# Nanobody substitutions against ribosomal protein bS20

The target is small ribosomal subunit protein bS20 from a Bacteroidota bacterium.

Target sequence: MAAPTKKKKKTARSKSALKRQRQIERRRARNLVWKAKLRQALRALRKETDPTKLPQLLRAAHSIIDRVARRNIIHRNKAARYKSRLAHWVAQRLANRSA

Starting nanobody, numbered sequentially rather than by an antibody scheme: QVQLQESGGGLVQPGGSLRLSCIASGRTSGILLTGWFRQVPGKERTFVSGIVWSDGPTYYVNSVKGRFTISRDRAKNTVYLQMNSLKPEDTAVYYCAALDTAEARFYWGQGTQVTVSS

Predicted complex (target, then binder):
Amino acid sequence: MAAPTKKKKKTARSKSALKRQRQIERRRARNLVWKAKLRQALRALRKETDPTKLPQLLRAAHSIIDRVARRNIIHRNKAARYKSRLAHWVAQRLANRSA
Amino acid sequence: QVQLQESGGGLVQPGGSLRLSCIASGRTSGILLTGWFRQVPGKERTFVSGIVWSDGPTYYVNSVKGRFTISRDRAKNTVYLQMNSLKPEDTAVYYCAALDTAEARFYWGQGTQVTVSS
């Protein structure tokens, strides 16, 4: 008596595993998009040499950080650290200008 | 909207010390970075020192490192600049500044004169 060759497809546990895997993949893809947006905003701040443009770039970066924190892509403590690091980059840029 | 008021400037001999204060009033919830700039007549304002408003890192232009110390008192919404070992080159109008990200702008005080003269 031969056992069915399709054991993988039939259990409720197998359906639950597939559903969980799809949720993991969607979450990972979404997280990558948001993390790329955050990296681009950070890069724009690092490149900017005109101090009058810094507040707008910071507001844009803050919006992205807050959105990724609200969506639980990053923890709120990490969001606070990103905001502090953005202030660091602005202050460092200002301090590094040659007299 | 936030308003900044500096105090503590004055005339001092080289090697002397001064302590500047900056009181922030109004809506301070959007302030990310506060600090000090200075300006010599005919030149642009230049950064001196900054502190992240939430007790974060401190920053200094190289010419003042080891001589100036920035600090804050959260209860008073006040930022301080302790200026030691003052040099004639430190002579300038010192402006308190706040970077506000909610309103996407810098706020400035009206300035306090520091004169270091032998």
């Amino acid at each position: 008596m031969a056992a069915p060759t399709k054991k993988k497809k039939k259990t409720a546990r197998s359906k639950s595993a597939l559903k969980r895997q799809r949720q993991i993949e969607r979450r990972r893809a979404r997280n990558l998009v948001w993390k790329a947006k955050l990296r681009q905003a950070l890069r724009a701040l690092r490149k900017e040499t005109d101090p009058t443009k810094l507040p707008q770039l910071l507001r844009a970066a803050h919006s992205i950080i807050d959105r990724v924190a609200r969506r639980n892509i990053i923890h709120r403590n990490k969001a606070a650290r990103y905001k502090s690091r953005l202030a660091h980059w602005v202050a460092q840029r200002l301090a590094n200008r040659s007299a | 909207q936030v308003q900044l008021q500096e105090s503590g400037g004055g005339l001092v001999q080289p090697g002397g010390s001064l302590r500047l204060s900056c009181i922030a009033s109004g809506r301070t919830s959007g302030i990310l970075l506060t600090g000090w700039f200075r300006q010599v007549p005919g030149k642009e304002r230049t950064f001196v020192s900054g502190i992240v408003w939430s007790d974060g890192p401190t920053y200094y232009v190289n010419s003042v490192k080891g001589r100036f110390t920035i600090s804050r008192d959260r209860a008073k919404n006040t930022v301080y600049l302790q200026m030691n070992s003052l040099k004639p080159e430190d002579t300038a109008v010192y402006y308190c500044a706040a970077l506000d990200t909610a309103e996407a702008r810098f706020y400035w005080g009206q300035g306090t004169q520091v004169t270091v003269s032998s």

All structures and binding outcomes here are computed predictions, not measurements.

## 1. A104T

Ala104, in the binder's CDR3 loop, rests against target Gln56 and Arg59. How does A104T change affinity?

Prediction: It probably lowers it sharply, and the starting design remains the reference. No reliable binding mode emerges, suggesting that threonine's branched side chain crowds the target helix.

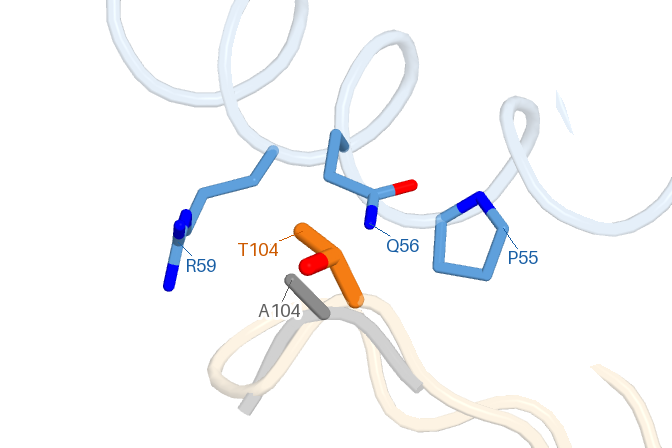
A104T overlaid on the reference pose, with the old side chain gray, the new one orange and target Pro55, Gln56 and Arg59 blue. Each close-up shows one of several predicted models, with close polar atoms joined by dashes; the discussion ignores those that don't recur across predictions.

## 2. V52I

Binder Val52, in CDR2, only grazes target Ala87. Would swapping the reference for the V52I variant improve our hit?

Prediction: Yes, and it becomes the reference. Ile52 sits against target Ala87, although binder Phe37 loses contact with target Leu94. The extra carbon may fill a small gap.

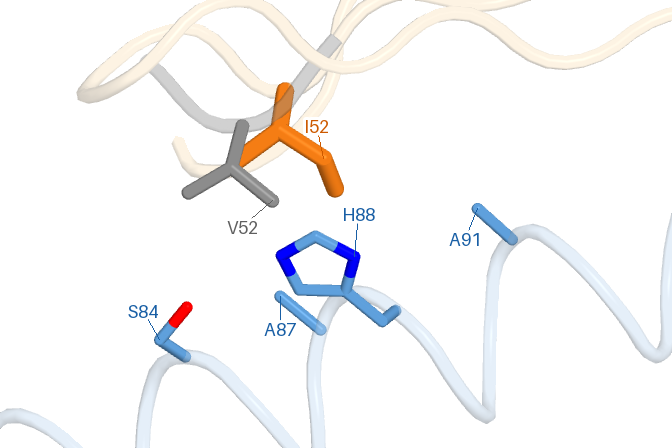
V52I with target Ser84, Ala87, His88 and Ala91.

## 3. A102Y

Binder Ala102, in CDR3, hydrogen-bonds through its backbone to target Arg59. Should A102Y be considered a downgrade?

Prediction: No, it is essentially a lateral move, and the reference stands. Tyr102 only brushes that arginine, so the ring seems to be accommodated without adding useful contact.

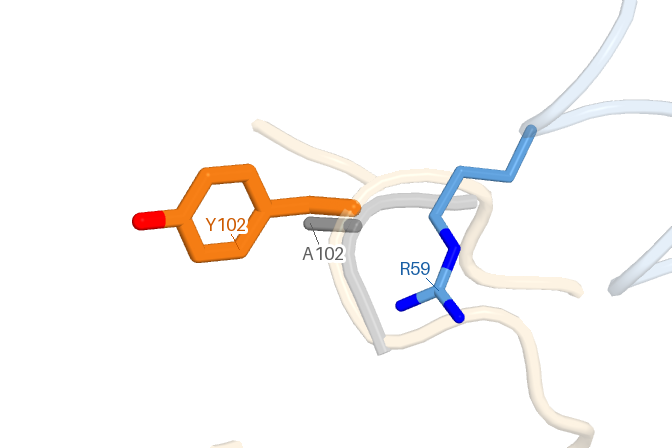
A102Y with target Arg59.

## 4. P57N/Y59N/T101Y

In the binder's CDR2, Pro57 lies against target His88, while Tyr59 hydrogen-bonds to that histidine and contacts it, Ala91 and Gln92. CDR3's Thr101 meets target Leu58 and His62. How does P57N/Y59N/T101Y alter recognition?

Prediction: Recognition worsens greatly, and the reference is kept. The binder has no dependable placement. Exchanging two rings for small polar amides may strip away packing, though the added bulk at 101 could also contribute.

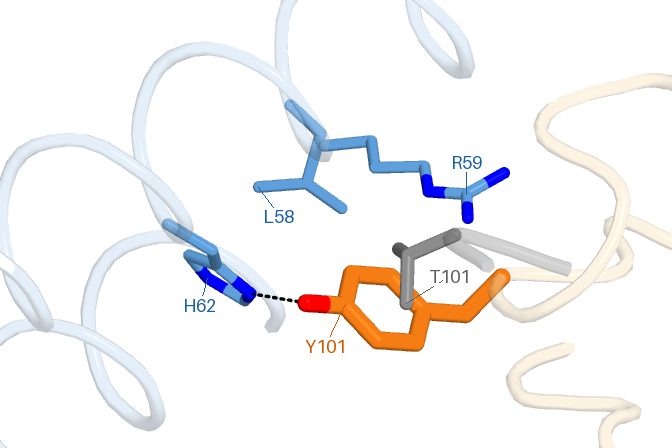
T101Y with target Leu58, Arg59 and His62.

## 5. L33F/L99Y/D100V

Binder Leu33, in CDR1, contacts target Ala91. In CDR3, Leu99 rests on target Pro55 and Leu58, and Asp100 skims that proline. Would you expect L33F/L99Y/D100V to loosen the binder's hold?

Prediction: Yes, the modelled hold loosens severely, so the reference stays. No convincing complex forms. Two aromatic rings may be too large for the spaces the leucines occupy, but their effects cannot be separated from that of D100V.

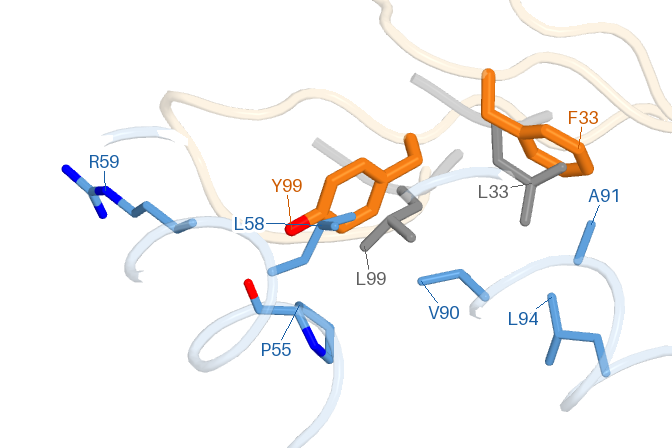
L99Y and L33F with target Pro55, Leu58, Arg59, Val90, Ala91 and Leu94.

## 6. L99M/A102R/A104G

In the binder's CDR3, Leu99 contacts target Pro55 and Leu58, Ala102's backbone bonds to target Arg59, and Ala104 meets target Gln56 and Arg59. What effect does L99M/A102R/A104G have on binding?

Prediction: A favorable one: computed binding improves, making this the reference. Met99 reaches target Pro55 and Val90, Gly104 forms a backbone-to-backbone hydrogen bond with target Gln56, and Arg102 only grazes target Arg59. Binder Asp55 gains a hydrogen bond to target His88, while binder Ile52 leaves target Ala87. Flexible methionine and tiny glycine may let the loop settle closer, although neither is tested alone.

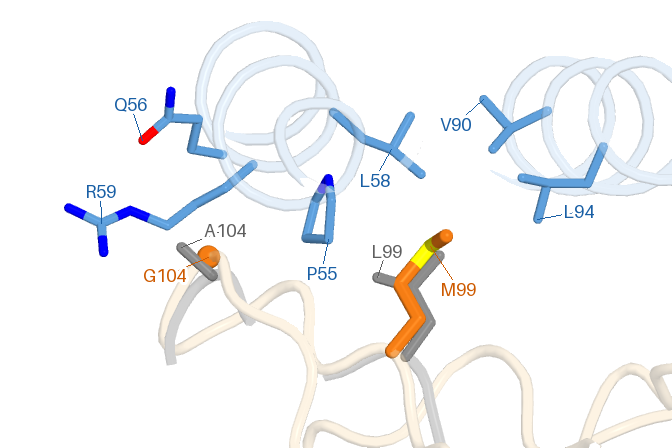
L99M and A104G with target Pro55, Gln56, Leu58, Arg59, Val90 and Leu94.

## 7. F106L

Binder Phe106, in CDR3, covers target Thr52 and Pro55. How does F106L change affinity?

Prediction: It probably lowers it, so Phe106 stays. Leu106 keeps only the threonine contact, and binder Gly104 loses its bond to target Gln56, though binder Ile52 regains target Ala87. The ring may steady the loop by leaning on the proline.

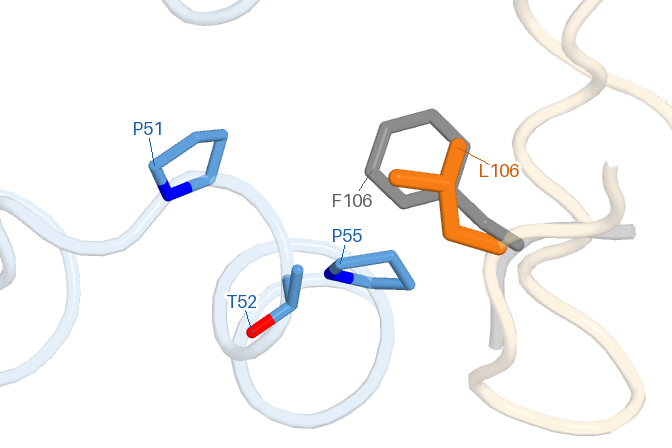
F106L with target Pro51, Thr52 and Pro55.

## 8. D55N/P57S/M99I

In CDR2, binder Asp55 hydrogen-bonds to target His88, which binder Pro57 also touches. CDR3's Met99 spans target Pro55 and Val90. Would adopting D55N/P57S/M99I improve our hit?

Prediction: No, it is a setback, and the reference holds. The binder shifts: Asn55 and Ser57 merely skim target Ala95 and Ser98, respectively, and Ile99 meets target Leu58. Losing both histidine contacts plausibly hurts, as may the altered packing at 99.

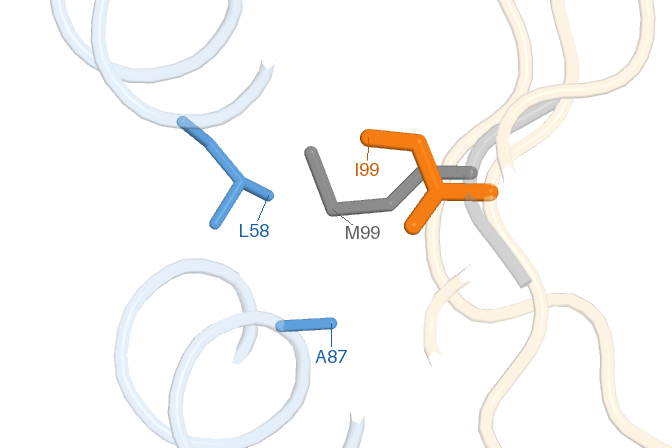
M99I with target Leu58 and Ala87, the reference binder overlaid on the variant's pose.

## 9. L32W/P57L/M99Y

Binder Leu32, in CDR1, contacts target Ala87. CDR2's Pro57 meets target His88, and CDR3's Met99 touches target Pro55 and Val90. Is L32W/P57L/M99Y a downgrade?

Prediction: Yes, a large one, leaving the reference unchanged. No trustworthy arrangement is found. All three side chains grow, so crowding is a reasonable guess. Tyr99 also appears in variant 5, but neither variant isolates it.

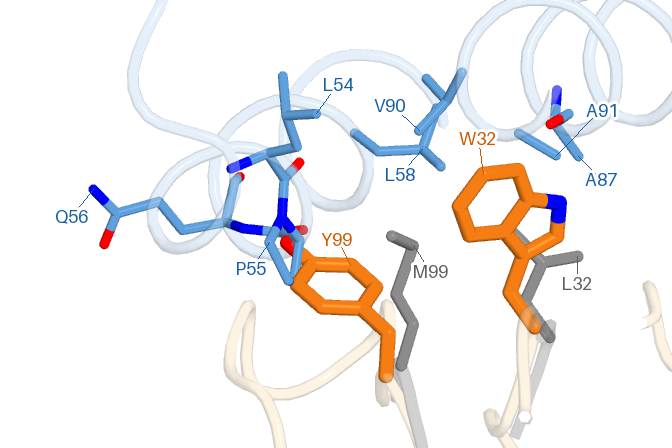
M99Y and L32W overlaid on the reference pose, with target residues including Pro55, Leu58, Ala87 and Val90.

## 10. E103Y

Binder Glu103, in CDR3, makes only glancing contact with target Arg59. How does E103Y alter recognition?

Prediction: Recognition worsens, so Glu103 stays. Tyr103 likewise hardly meets the arginine, while binder Ile52 and Val61 gain contacts with target Ala87 and Ala95, respectively. These contacts do not explain the decline.

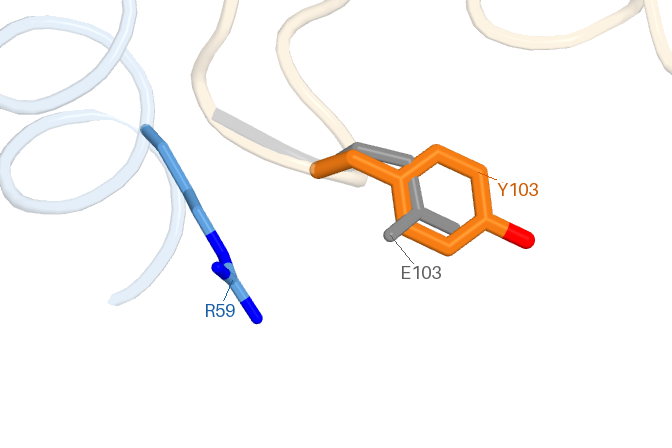
E103Y with target Arg59.

## 11. R102P

Binder Arg102, in CDR3, just brushes target Arg59. Would you expect R102P to loosen the hold?

Prediction: Yes, the expected hold is far weaker, and the reference is retained. The binder cannot be placed reliably. Since alanine, tyrosine and arginine are all accommodated here, proline probably restricts the backbone in a way this loop cannot tolerate.

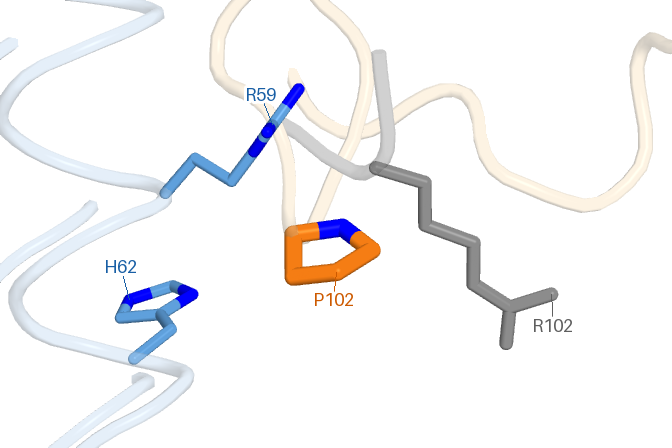
R102P overlaid on the reference pose, with target Arg59 and His62.

## 12. I52V/R105L/F106W

Binder Ile52, in CDR2, now rests against target His88. In CDR3, Arg105 skims target Pro55, and Phe106 covers target Thr52 and Pro55. How would you characterize the effect of I52V/R105L/F106W?

Prediction: Neutral: computed binding is about the same, and the reference stands. Val52 and Leu105 keep their predecessors' contacts. Trp106 does too, while also reaching target Leu94 and hydrogen-bonding to the backbone of target Pro51. A larger aromatic appears to fit, though gains and losses among the three substitutions could cancel.

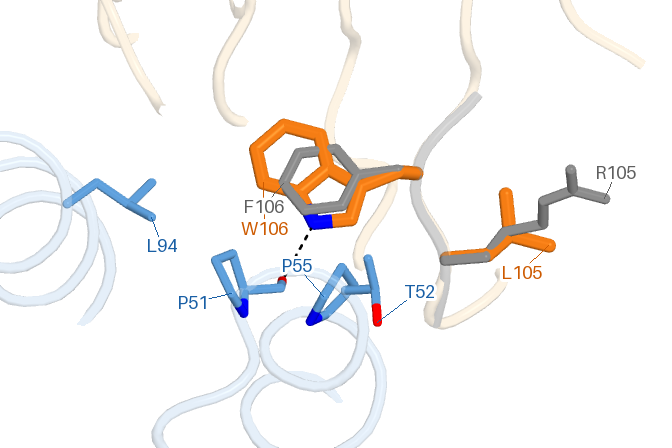
F106W and R105L with target Pro51, Thr52, Pro55 and Leu94.

## 13. Y59S

Binder Tyr59, in CDR2, hydrogen-bonds to target His88 and lies across target Ala91 and Gln92. How does Y59S change affinity?

Prediction: It probably lowers it greatly, so Tyr59 stays. No credible complex emerges. Serine keeps a hydroxyl but presumably lacks the ring's reach and packing surface, which also fits the result with Asn59 in variant 4.

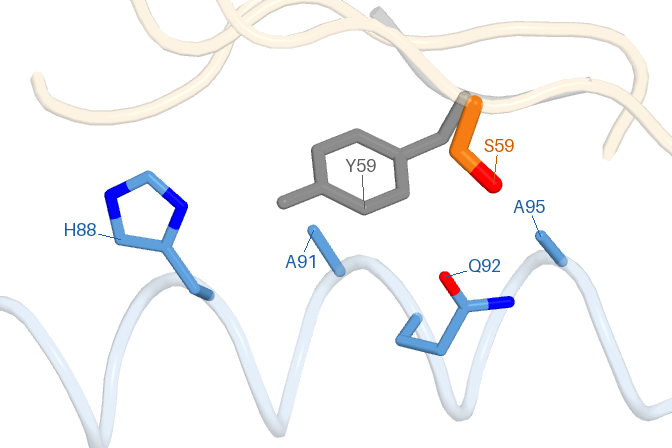
Y59S overlaid on the reference pose, with target His88, Ala91, Gln92 and Ala95.

## 14. L32I/P57T/E103A

The binder's CDR1 Leu32 contacts target Ala87, its CDR2 Pro57 meets target His88, and its CDR3 Glu103 grazes target Arg59. Would switching to L32I/P57T/E103A improve our hit?

Prediction: Yes, and it becomes the reference. Ile32 keeps the alanine contact, Thr57 both touches and hydrogen-bonds to the histidine, and Ala103's backbone bonds to the arginine. Binder Tyr59 also gains packing against target His88. The new hydrogen bonds may explain the improvement, but no single substitution can be credited.

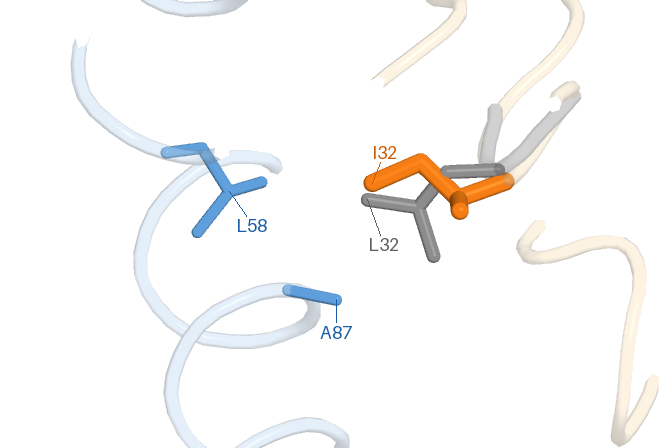
L32I with target Leu58 and Ala87.

## 15. D55E/D100T/R105K

Binder Asp55, in CDR2, hydrogen-bonds to target His88, while CDR3's Asp100 and Arg105 lightly touch target Pro55. Should D55E/D100T/R105K count as a downgrade?

Prediction: Yes, and the reference is kept. Glu55 bonds to target Ser84 and His88, Thr100 has no steady contact, and Lys105 still skims the proline. Binder Tyr59, Val61 and Met99 gain interactions, but binder Thr101, Ala103 and Phe106 lose theirs with target Leu58, Arg59 and Thr52, respectively. Disturbing CDR3 may outweigh the gains.

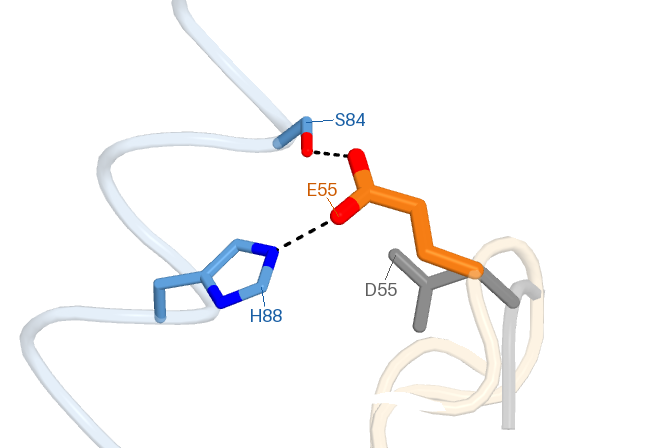
D55E with target Ser84 and His88.

## 16. F106L

In the current reference, CDR3's Phe106 still covers target Thr52 and Pro55. How does F106L alter recognition in this background?

Prediction: Recognition worsens again, so Phe106 stays. Leu106 contacts target Pro51 and Thr52 but misses Pro55, supporting the inference that this proline is better matched by an aromatic face.

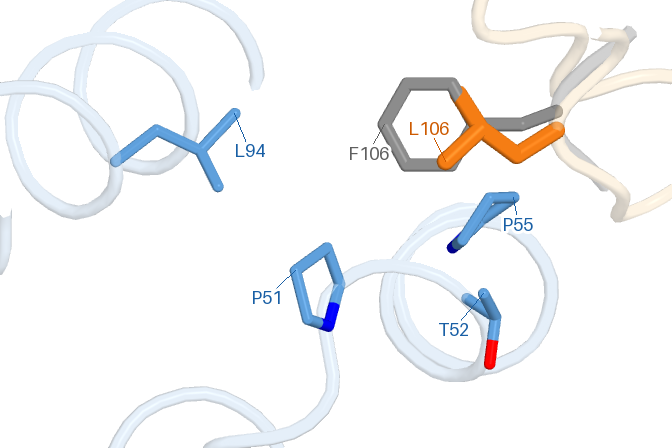
F106L with target Pro51, Thr52, Pro55 and Leu94.

## What the target favors

The best design is variant 14, carrying L32I/V52I/P57T/L99M/A102R/E103A/A104G. It is predicted to bind far better than the starting nanobody, with moderate confidence in the modelled interface.

Final sequence: QVQLQESGGGLVQPGGSLRLSCIASGRTSGIILTGWFRQVPGKERTFVSGIIWSDGTTYYVNSVKGRFTISRDRAKNTVYLQMNSLKPEDTAVYYCAAMDTRAGRFYWGQGTQVTVSS

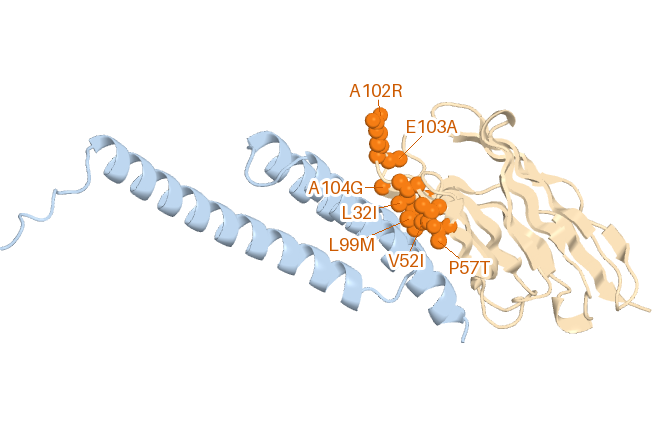
The whole final complex, with the target pale blue, the binder pale orange and side chains that differ from the start as orange spheres.

The modelled binder spans two helical stretches of the target. Around target His88, the predictions favor tyrosine at binder position 59, with short hydrogen-bonding side chains such as Asp55 and Thr57 beside it. Hydrophobic binder residues Ile32, Leu33, Ile52 and framework Phe47 cover the helix from target Ala87 to Ala95.

From target Thr52 to Arg59, the predictions favor an aromatic at binder position 106 and a CDR3 that hydrogen-bonds through its backbone at 102 to 104. Flexible, hydrophobic Met99 and small Ala103 and Gly104 suit this loop, although they, like Thr57, arrive only in combinations.

The predictions disfavor shrinking binder Tyr59 or introducing proline at 102, tyrosine at 103, threonine at 104 or leucine at 106. Less certainly, they argue against bulky aromatics at 32, 33, 99 and 101.